# Reading a Greasy Edge: Nanobody Mutations Against a Bacterial Flavoprotein Domain

The surface covered here is an exposed strand edge with greasy helix faces beside it. The target is a flavoprotein domain-containing protein from bacteria. Its strand residues Ile4 to Leu8 run through the middle of the site, Phe2 and Asp3 sit in the loop before them, and Ala27, Leu91, Ile92 and Ile95 line the neighbouring helices.

Target sequence: MFDILVLLPCTGNTIAKLANGITDTPALMAAKAHLRNNRPLLISLSTNDALGMNMKNIGILMNTKHIFFIPFAQDNPGKKPNSMISHTELLIPSIEAALEGRQIQPVIGGAPCVE

The binder is a nanobody. Its long third loop, CDR3, lies along the strand, pairing backbone to backbone through Leu102, Ala104 and Gly106, while Phe32 in CDR1 rests on target Phe2.

Starting nanobody: QVQLVESGGGLVQAGGSLRLSCAVSGRTSSTFAVGWFRQAPGKEREFVATIRWSSGDTLYADSVKGRFTISRDTAKNMVFLQMNSLKIEDTALYYCAVLRFLLAGGLSSENVYLYWGQGTQVTVSS

Residues are numbered sequentially along each chain. All structures and binding effects here are computed, not measured, and would need confirming at the bench. Each mutant is compared with the template, the best design so far.

## Asn111 to Leu

Asn111 sits late in CDR3, where its polar side chain only grazes target Thr88 and Leu91. The mutation swaps it for a greasy one of similar size.

Asn111 to Leu: binding is predicted to improve over the template. Leu111 makes the same light contacts, so the gain may come from placing a nonpolar group, rather than a polar one, beside target Leu91. Leu111 joins the template.

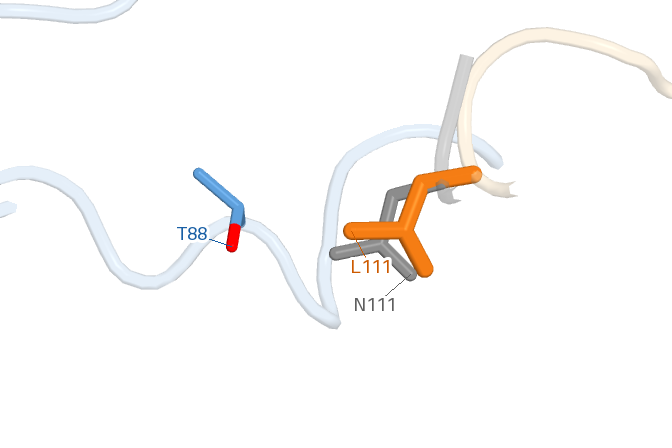
Asn111 to Leu near target Thr88, with the old side chain in gray, the new one in orange and the target in blue. Throughout, dashed lines are the polar contacts of just the one model drawn; the description keeps to bonds found in a majority of the models.

## Phe101 to Tyr

Phe101, early in CDR3, lays its ring against target Val6 and Ile95. Tyrosine keeps the ring and adds a hydroxyl.

Taken alone, the Phe101 to Tyr mutant may well bind the target more tightly than the template. Tyr101 still packs against Val6 and Ile95, and the contacts don't show what the hydroxyl adds. Tyr101 is carried forward.

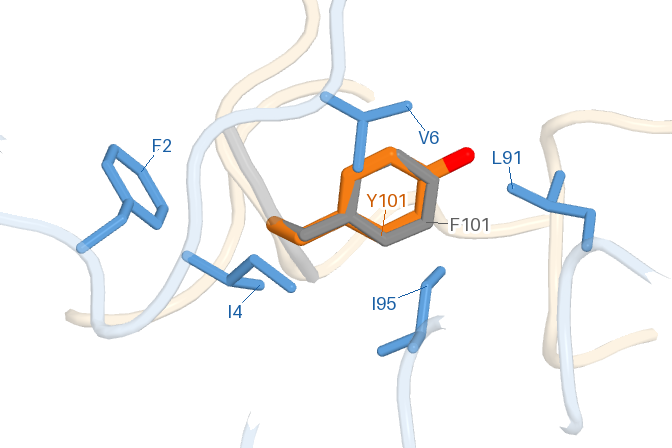
Phe101 to Tyr, with target Phe2, Ile4, Val6, Leu91 and Ile95.

## Leu102 to Tyr

Leu102 does two jobs: its side chain packs against target Phe2 and Leu5, and its backbone hydrogen-bonds with the backbone of Ile4 and Val6. The mutation brings in a larger, aromatic side chain with a polar tip.

With Leu102 to Tyr, the binder is expected to bind far less tightly. The model no longer settles on a trustworthy placement, so no new contacts can be read. Tyrosine's bulk is probably too much for a space that leucine fills. The template keeps Leu102.

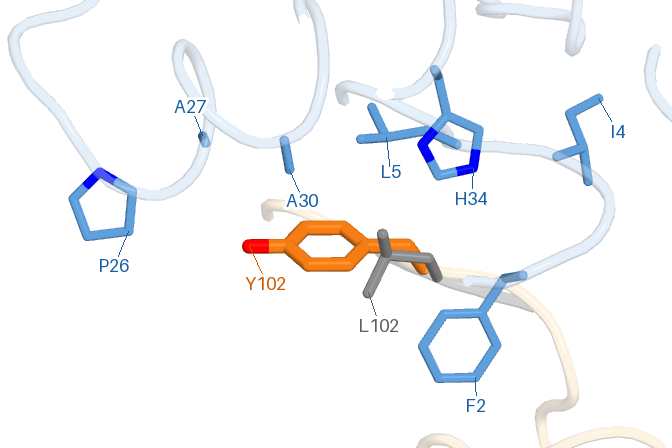
Leu102 to Tyr, with target Phe2, Ile4, Leu5, Pro26, Ala27, Ala30 and His34.

## Leu103 to Ile

Leu103, the next residue along, packs against target Val6. Isoleucine is equally greasy and equally large, but branches closer to the backbone.

Leu103 to Ile: binding is predicted to deteriorate sharply versus the template. Again the modelled complex has no dependable arrangement. Since greasiness and size are unchanged, the shape of the side chain is the likely culprit. Leu103 stays.

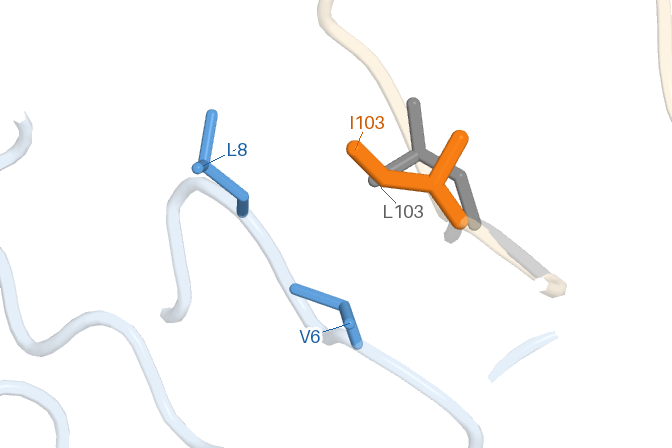
Leu103 to Ile, with target Val6 and Leu8.

## Phe32 to Trp

Phe32 is the CDR1 residue that stacks its bulk on target Phe2. Tryptophan offers a larger aromatic surface.

Taken alone, the Phe32 to Trp mutant may well bind the target less tightly than the template. Trp32 still packs on Phe2, so the contacts don't explain the loss; the extra size may simply fit less well. Phe32 remains.

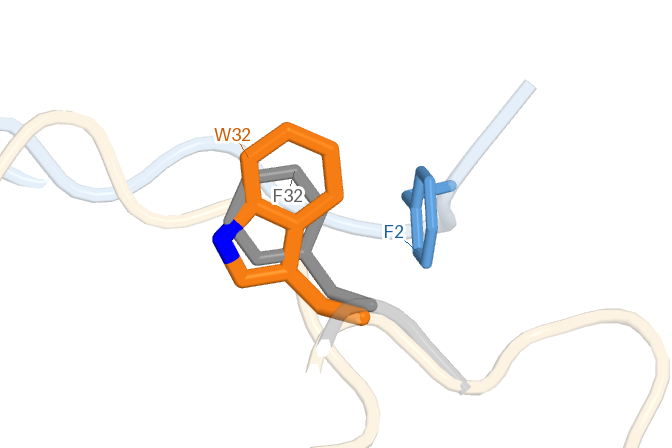
Phe32 to Trp beside target Phe2.

## Gly105 to Tyr

Gly105 has no side chain and only brushes target Leu8 as CDR3 passes the strand. The mutation puts a large aromatic group there.

With Gly105 to Tyr, the binder is expected to bind far less tightly. The predicted placement falls apart, leaving no contacts to interpret. The likely reason is size: a bulky side chain has little room where the loop runs this close to the target. The template is unchanged.

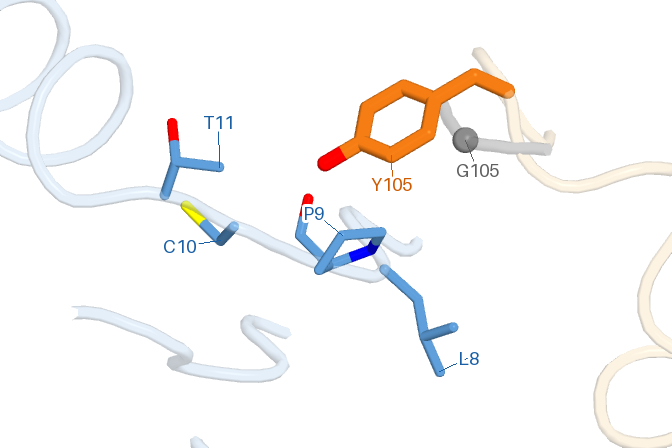
Gly105 to Tyr laid onto the earlier design's pose, with target Leu8, Pro9, Cys10 and Thr11.

## Tyr101 to Arg

Tyr101, now part of the template, packs against target Val6 and Ile95. Arginine replaces its ring with a long, positively charged chain.

Tyr101 to Arg: binding is predicted to deteriorate badly versus the template. No reliable pose emerges. A charge set against greasy Val6 and Ile95 probably pays a heavy price, whereas tyrosine's milder polarity does not. Tyr101 is retained.

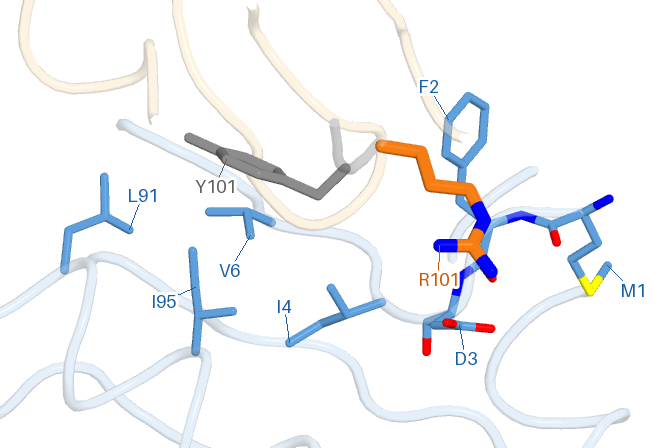
Tyr101 to Arg laid onto the earlier design's pose, with target Met1, Phe2, Asp3, Ile4, Val6, Leu91 and Ile95.

## Ala104 to Val

Ala104 hydrogen-bonds through its backbone with the backbone of target Val6 and Leu8, while its small side chain touches Leu7 and Ala27. Valine is slightly larger and just as nonpolar.

Taken alone, the Ala104 to Val mutant may well bind the target less tightly than the template. Yet Val104 keeps every one of those contacts, and nearby Tyr101 and Val112 even pick up target Ile4 and Leu91. The contacts don't account for the drop, though valine's added bulk may strain a tight fit. Ala104 stays.

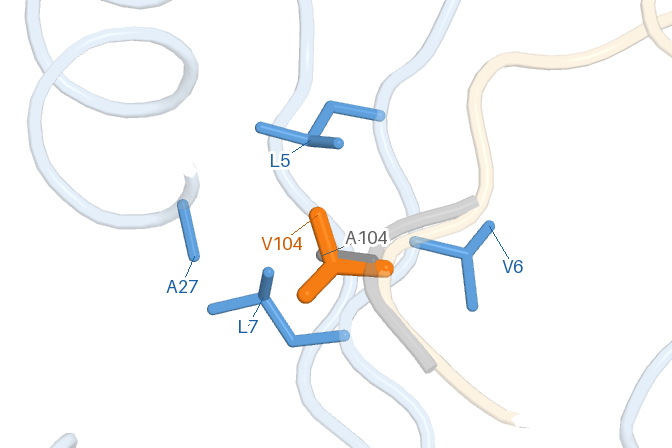
Ala104 to Val, with target Leu5, Val6, Leu7 and Ala27.

## Leu114 to Met

Leu114, near the end of CDR3, packs against target Ile92 on a helix. Methionine is also nonpolar, but longer and more flexible.

With Leu114 to Met, the binder is expected to bind far more tightly. Met114 still packs on Ile92, and binder Val112 now packs on target Leu91. The longer side chain may suit this greasy helix face better. Met114 enters the template.

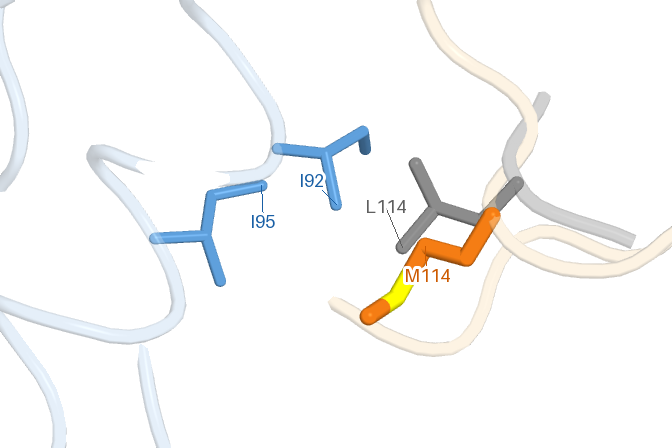
Leu114 to Met, with target Ile92 and Ile95.

## Arg100 to Asp

Arg100 opens the stretch of CDR3 that meets the target, and only skims target Phe2. The mutation turns its positive charge into a negative one on a shorter side chain.

Arg100 to Asp: binding is predicted to deteriorate versus the template. Asp100 makes no steady contact with the target, and binder Ser30 loses its packing on Phe2. A negative charge probably finds no useful partner here. Arg100 is kept for now.

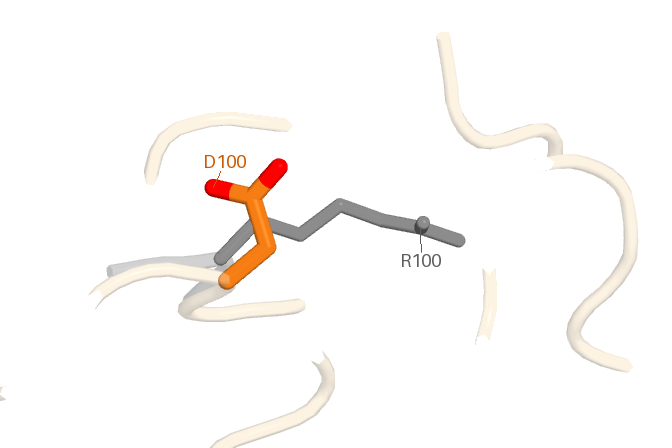
Arg100 to Asp, where no target residue is close enough to be drawn.

## Phe32 to Trp, beside Met114

The same CDR1 mutation now meets a template carrying Met114. Phe32 still packs on target Phe2.

Taken alone, the Phe32 to Trp mutant may well bind the target about as tightly as this template. Trp32 also packs on Phe2, which suggests that either aromatic ring can serve. Why the earlier penalty fades is not visible in the contacts. With no gain, Phe32 stays.

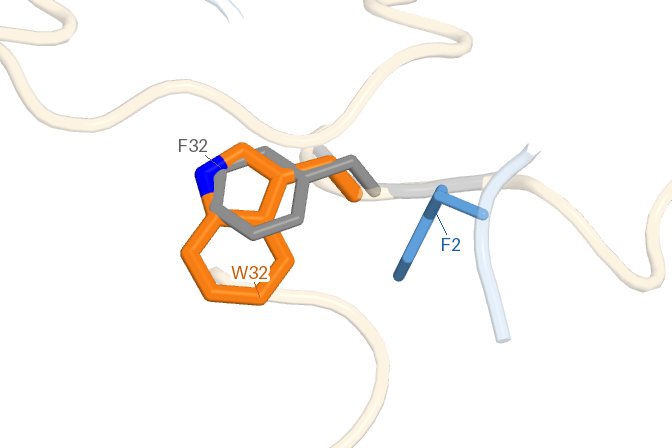
Phe32 to Trp beside target Phe2, in the Met114 template.

## Leu103 to Gly

Leu103 packs on target Val6. Glycine removes its side chain altogether.

With Leu103 to Gly, the binder is expected to bind far less tightly. The model finds no convincing pose. Losing the greasy side chain probably leaves Val6 poorly covered, and glycine may also loosen the loop. Leu103 remains.

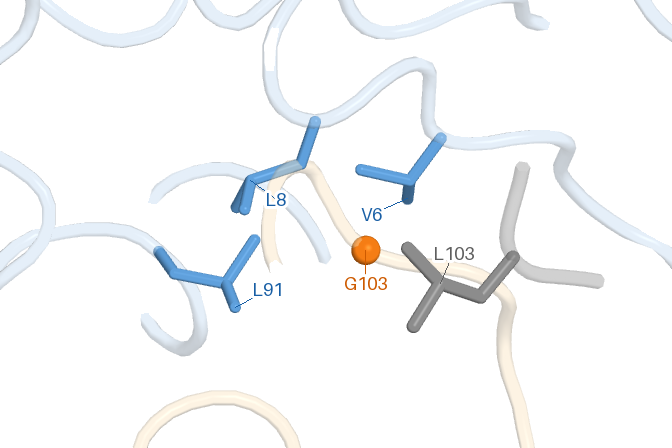
Leu103 to Gly laid onto the earlier design's pose, with target Val6, Leu8 and Leu91.

## Phe32 to Leu

Here Phe32, packed on target Phe2, gives way to a side chain that is greasy but smaller and not aromatic.

Phe32 to Leu: binding is predicted to deteriorate versus the template. Leu32 holds no steady contact with the target. Without the broad, flat ring, it likely cannot cover Phe2 as phenylalanine and tryptophan both do. Phe32 is retained.

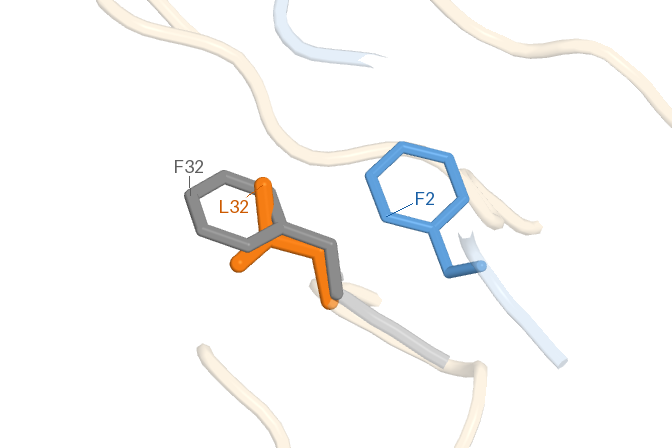
Phe32 to Leu beside target Phe2.

## Gly106 to Pro

Gly106 lightly touches target Leu8. Proline adds a compact, nonpolar ring and stiffens the backbone.

Taken alone, the Gly106 to Pro mutant may well bind the target about as tightly as the template. Pro106 packs more firmly on Leu8, but that brings no predicted benefit, and the contacts don't reveal what offsets it. Gly106 stays.

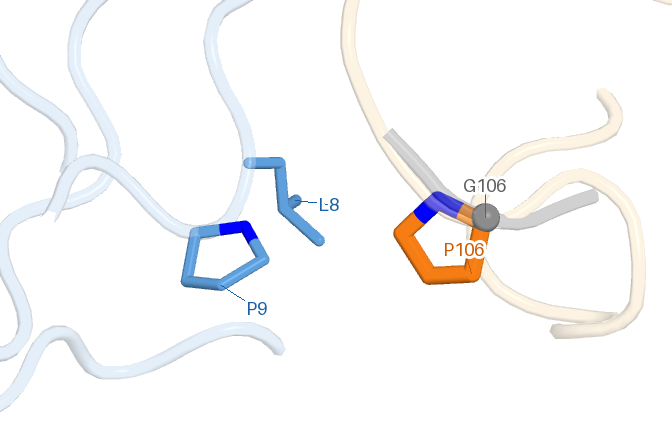
Gly106 to Pro, with target Leu8 and Pro9.

## Arg100 to Pro

Arg100 again, with its slight touch on target Phe2. This time the charged side chain becomes a small, uncharged one.

With Arg100 to Pro, the binder is expected to bind more tightly. Pro100 has no steady target contact of its own, but Met114 now also packs on target Ile95. Removing a charge near a greasy patch may help, which fits the poorer prediction for charged Asp100. Pro100 joins the template.

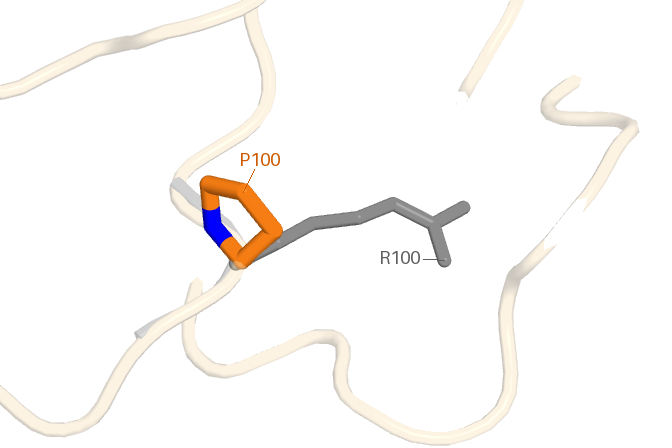
Arg100 to Pro, where no target residue is close enough to be drawn.

## Arg27 to Glu

Arg27 in CDR1 forms a salt bridge with target Asp3. Glutamate reverses its charge, setting negative near negative.

Arg27 to Glu: binding is predicted to hold about steady versus the template. The salt bridge disappears and Glu27 makes no steady contact. The bridge therefore seems to contribute little, perhaps because it lies at a water-exposed edge. Arg27 stays.

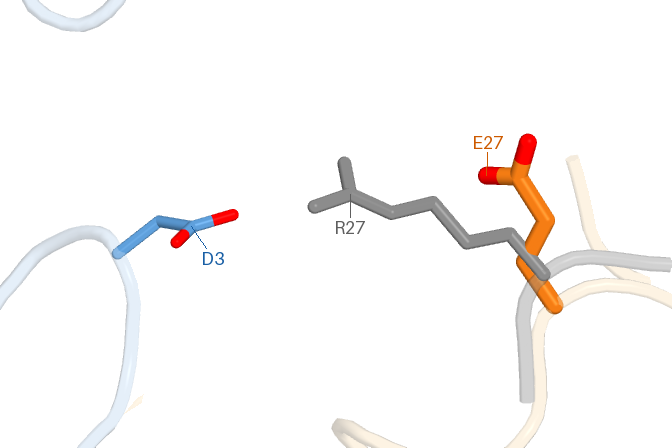
Arg27 to Glu beside target Asp3.

## Leu103 to Phe

Leu103 packs on target Val6. Phenylalanine keeps the greasiness but adds a bulky ring.

Taken alone, the Leu103 to Phe mutant may well bind the target far less tightly than the template. Phe103 reaches both Val6 and Leu8, yet Met114 loses its packing on Ile95. The larger ring probably crowds its surroundings. Leu103 is kept.

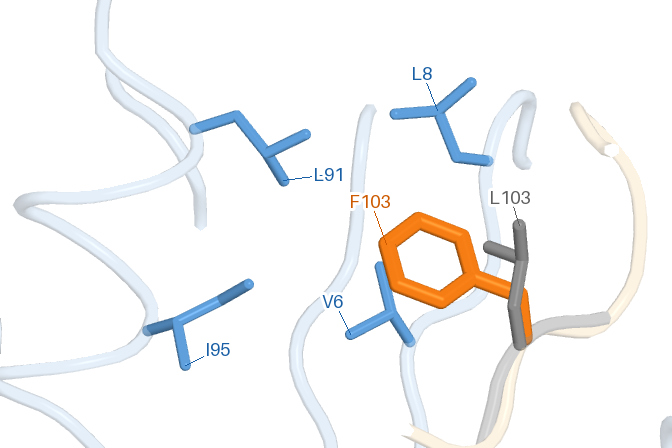
Leu103 to Phe, with target Val6, Leu8, Leu91 and Ile95.

## The best design

The best design carries Pro100, Tyr101, Leu111 and Met114, and is predicted to bind far more tightly than the starting nanobody.

Final nanobody: QVQLVESGGGLVQAGGSLRLSCAVSGRTSSTFAVGWFRQAPGKEREFVATIRWSSGDTLYADSVKGRFTISRDTAKNMVFLQMNSLKIEDTALYYCAVLPYLLAGGLSSELVYMYWGQGTQVTVSS

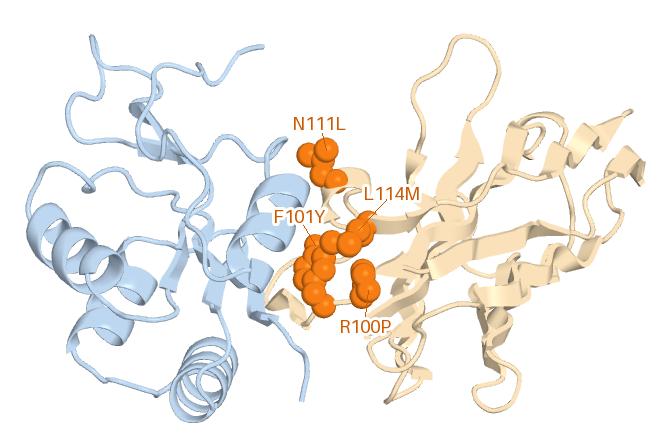
The whole final complex, with the target in pale blue, the binder in pale orange and the side chains that differ from the start as orange spheres.

## What this target wants from a binder

The predictions favor a CDR3 that pairs with the target's strand through its backbone and covers the greasy residues around it with closely fitted side chains. Leucine at 103 is the strictest demand: isoleucine, glycine and phenylalanine are all predicted to cost a great deal. Leucine at 102 also looks important, though only tyrosine was tried against it. Position 104 favors small alanine over valine, and 105 favors glycine over bulky tyrosine. Glycine 106 is more forgiving, at least of proline.

Around that core, position 101 wants an aromatic ring, with tyrosine ahead of phenylalanine and charged arginine strongly disfavored. Position 114 favors long, flexible methionine against Ile92 and Ile95, and 111 favors leucine over asparagine near Leu91. At 100, uncharged proline is preferred to arginine or aspartate, though it touches nothing steadily itself.

In CDR1, position 32 needs an aromatic ring over Phe2; phenylalanine is the safer choice, since tryptophan's prediction varied with the template. The salt bridge from Arg27 to Asp3 appears dispensable. Above all, avoid bulk where the loop hugs the strand and charge against the greasy patch, and don't assume that more contacts mean tighter binding: Val104 and Phe103 both gained some and were still predicted to bind less well.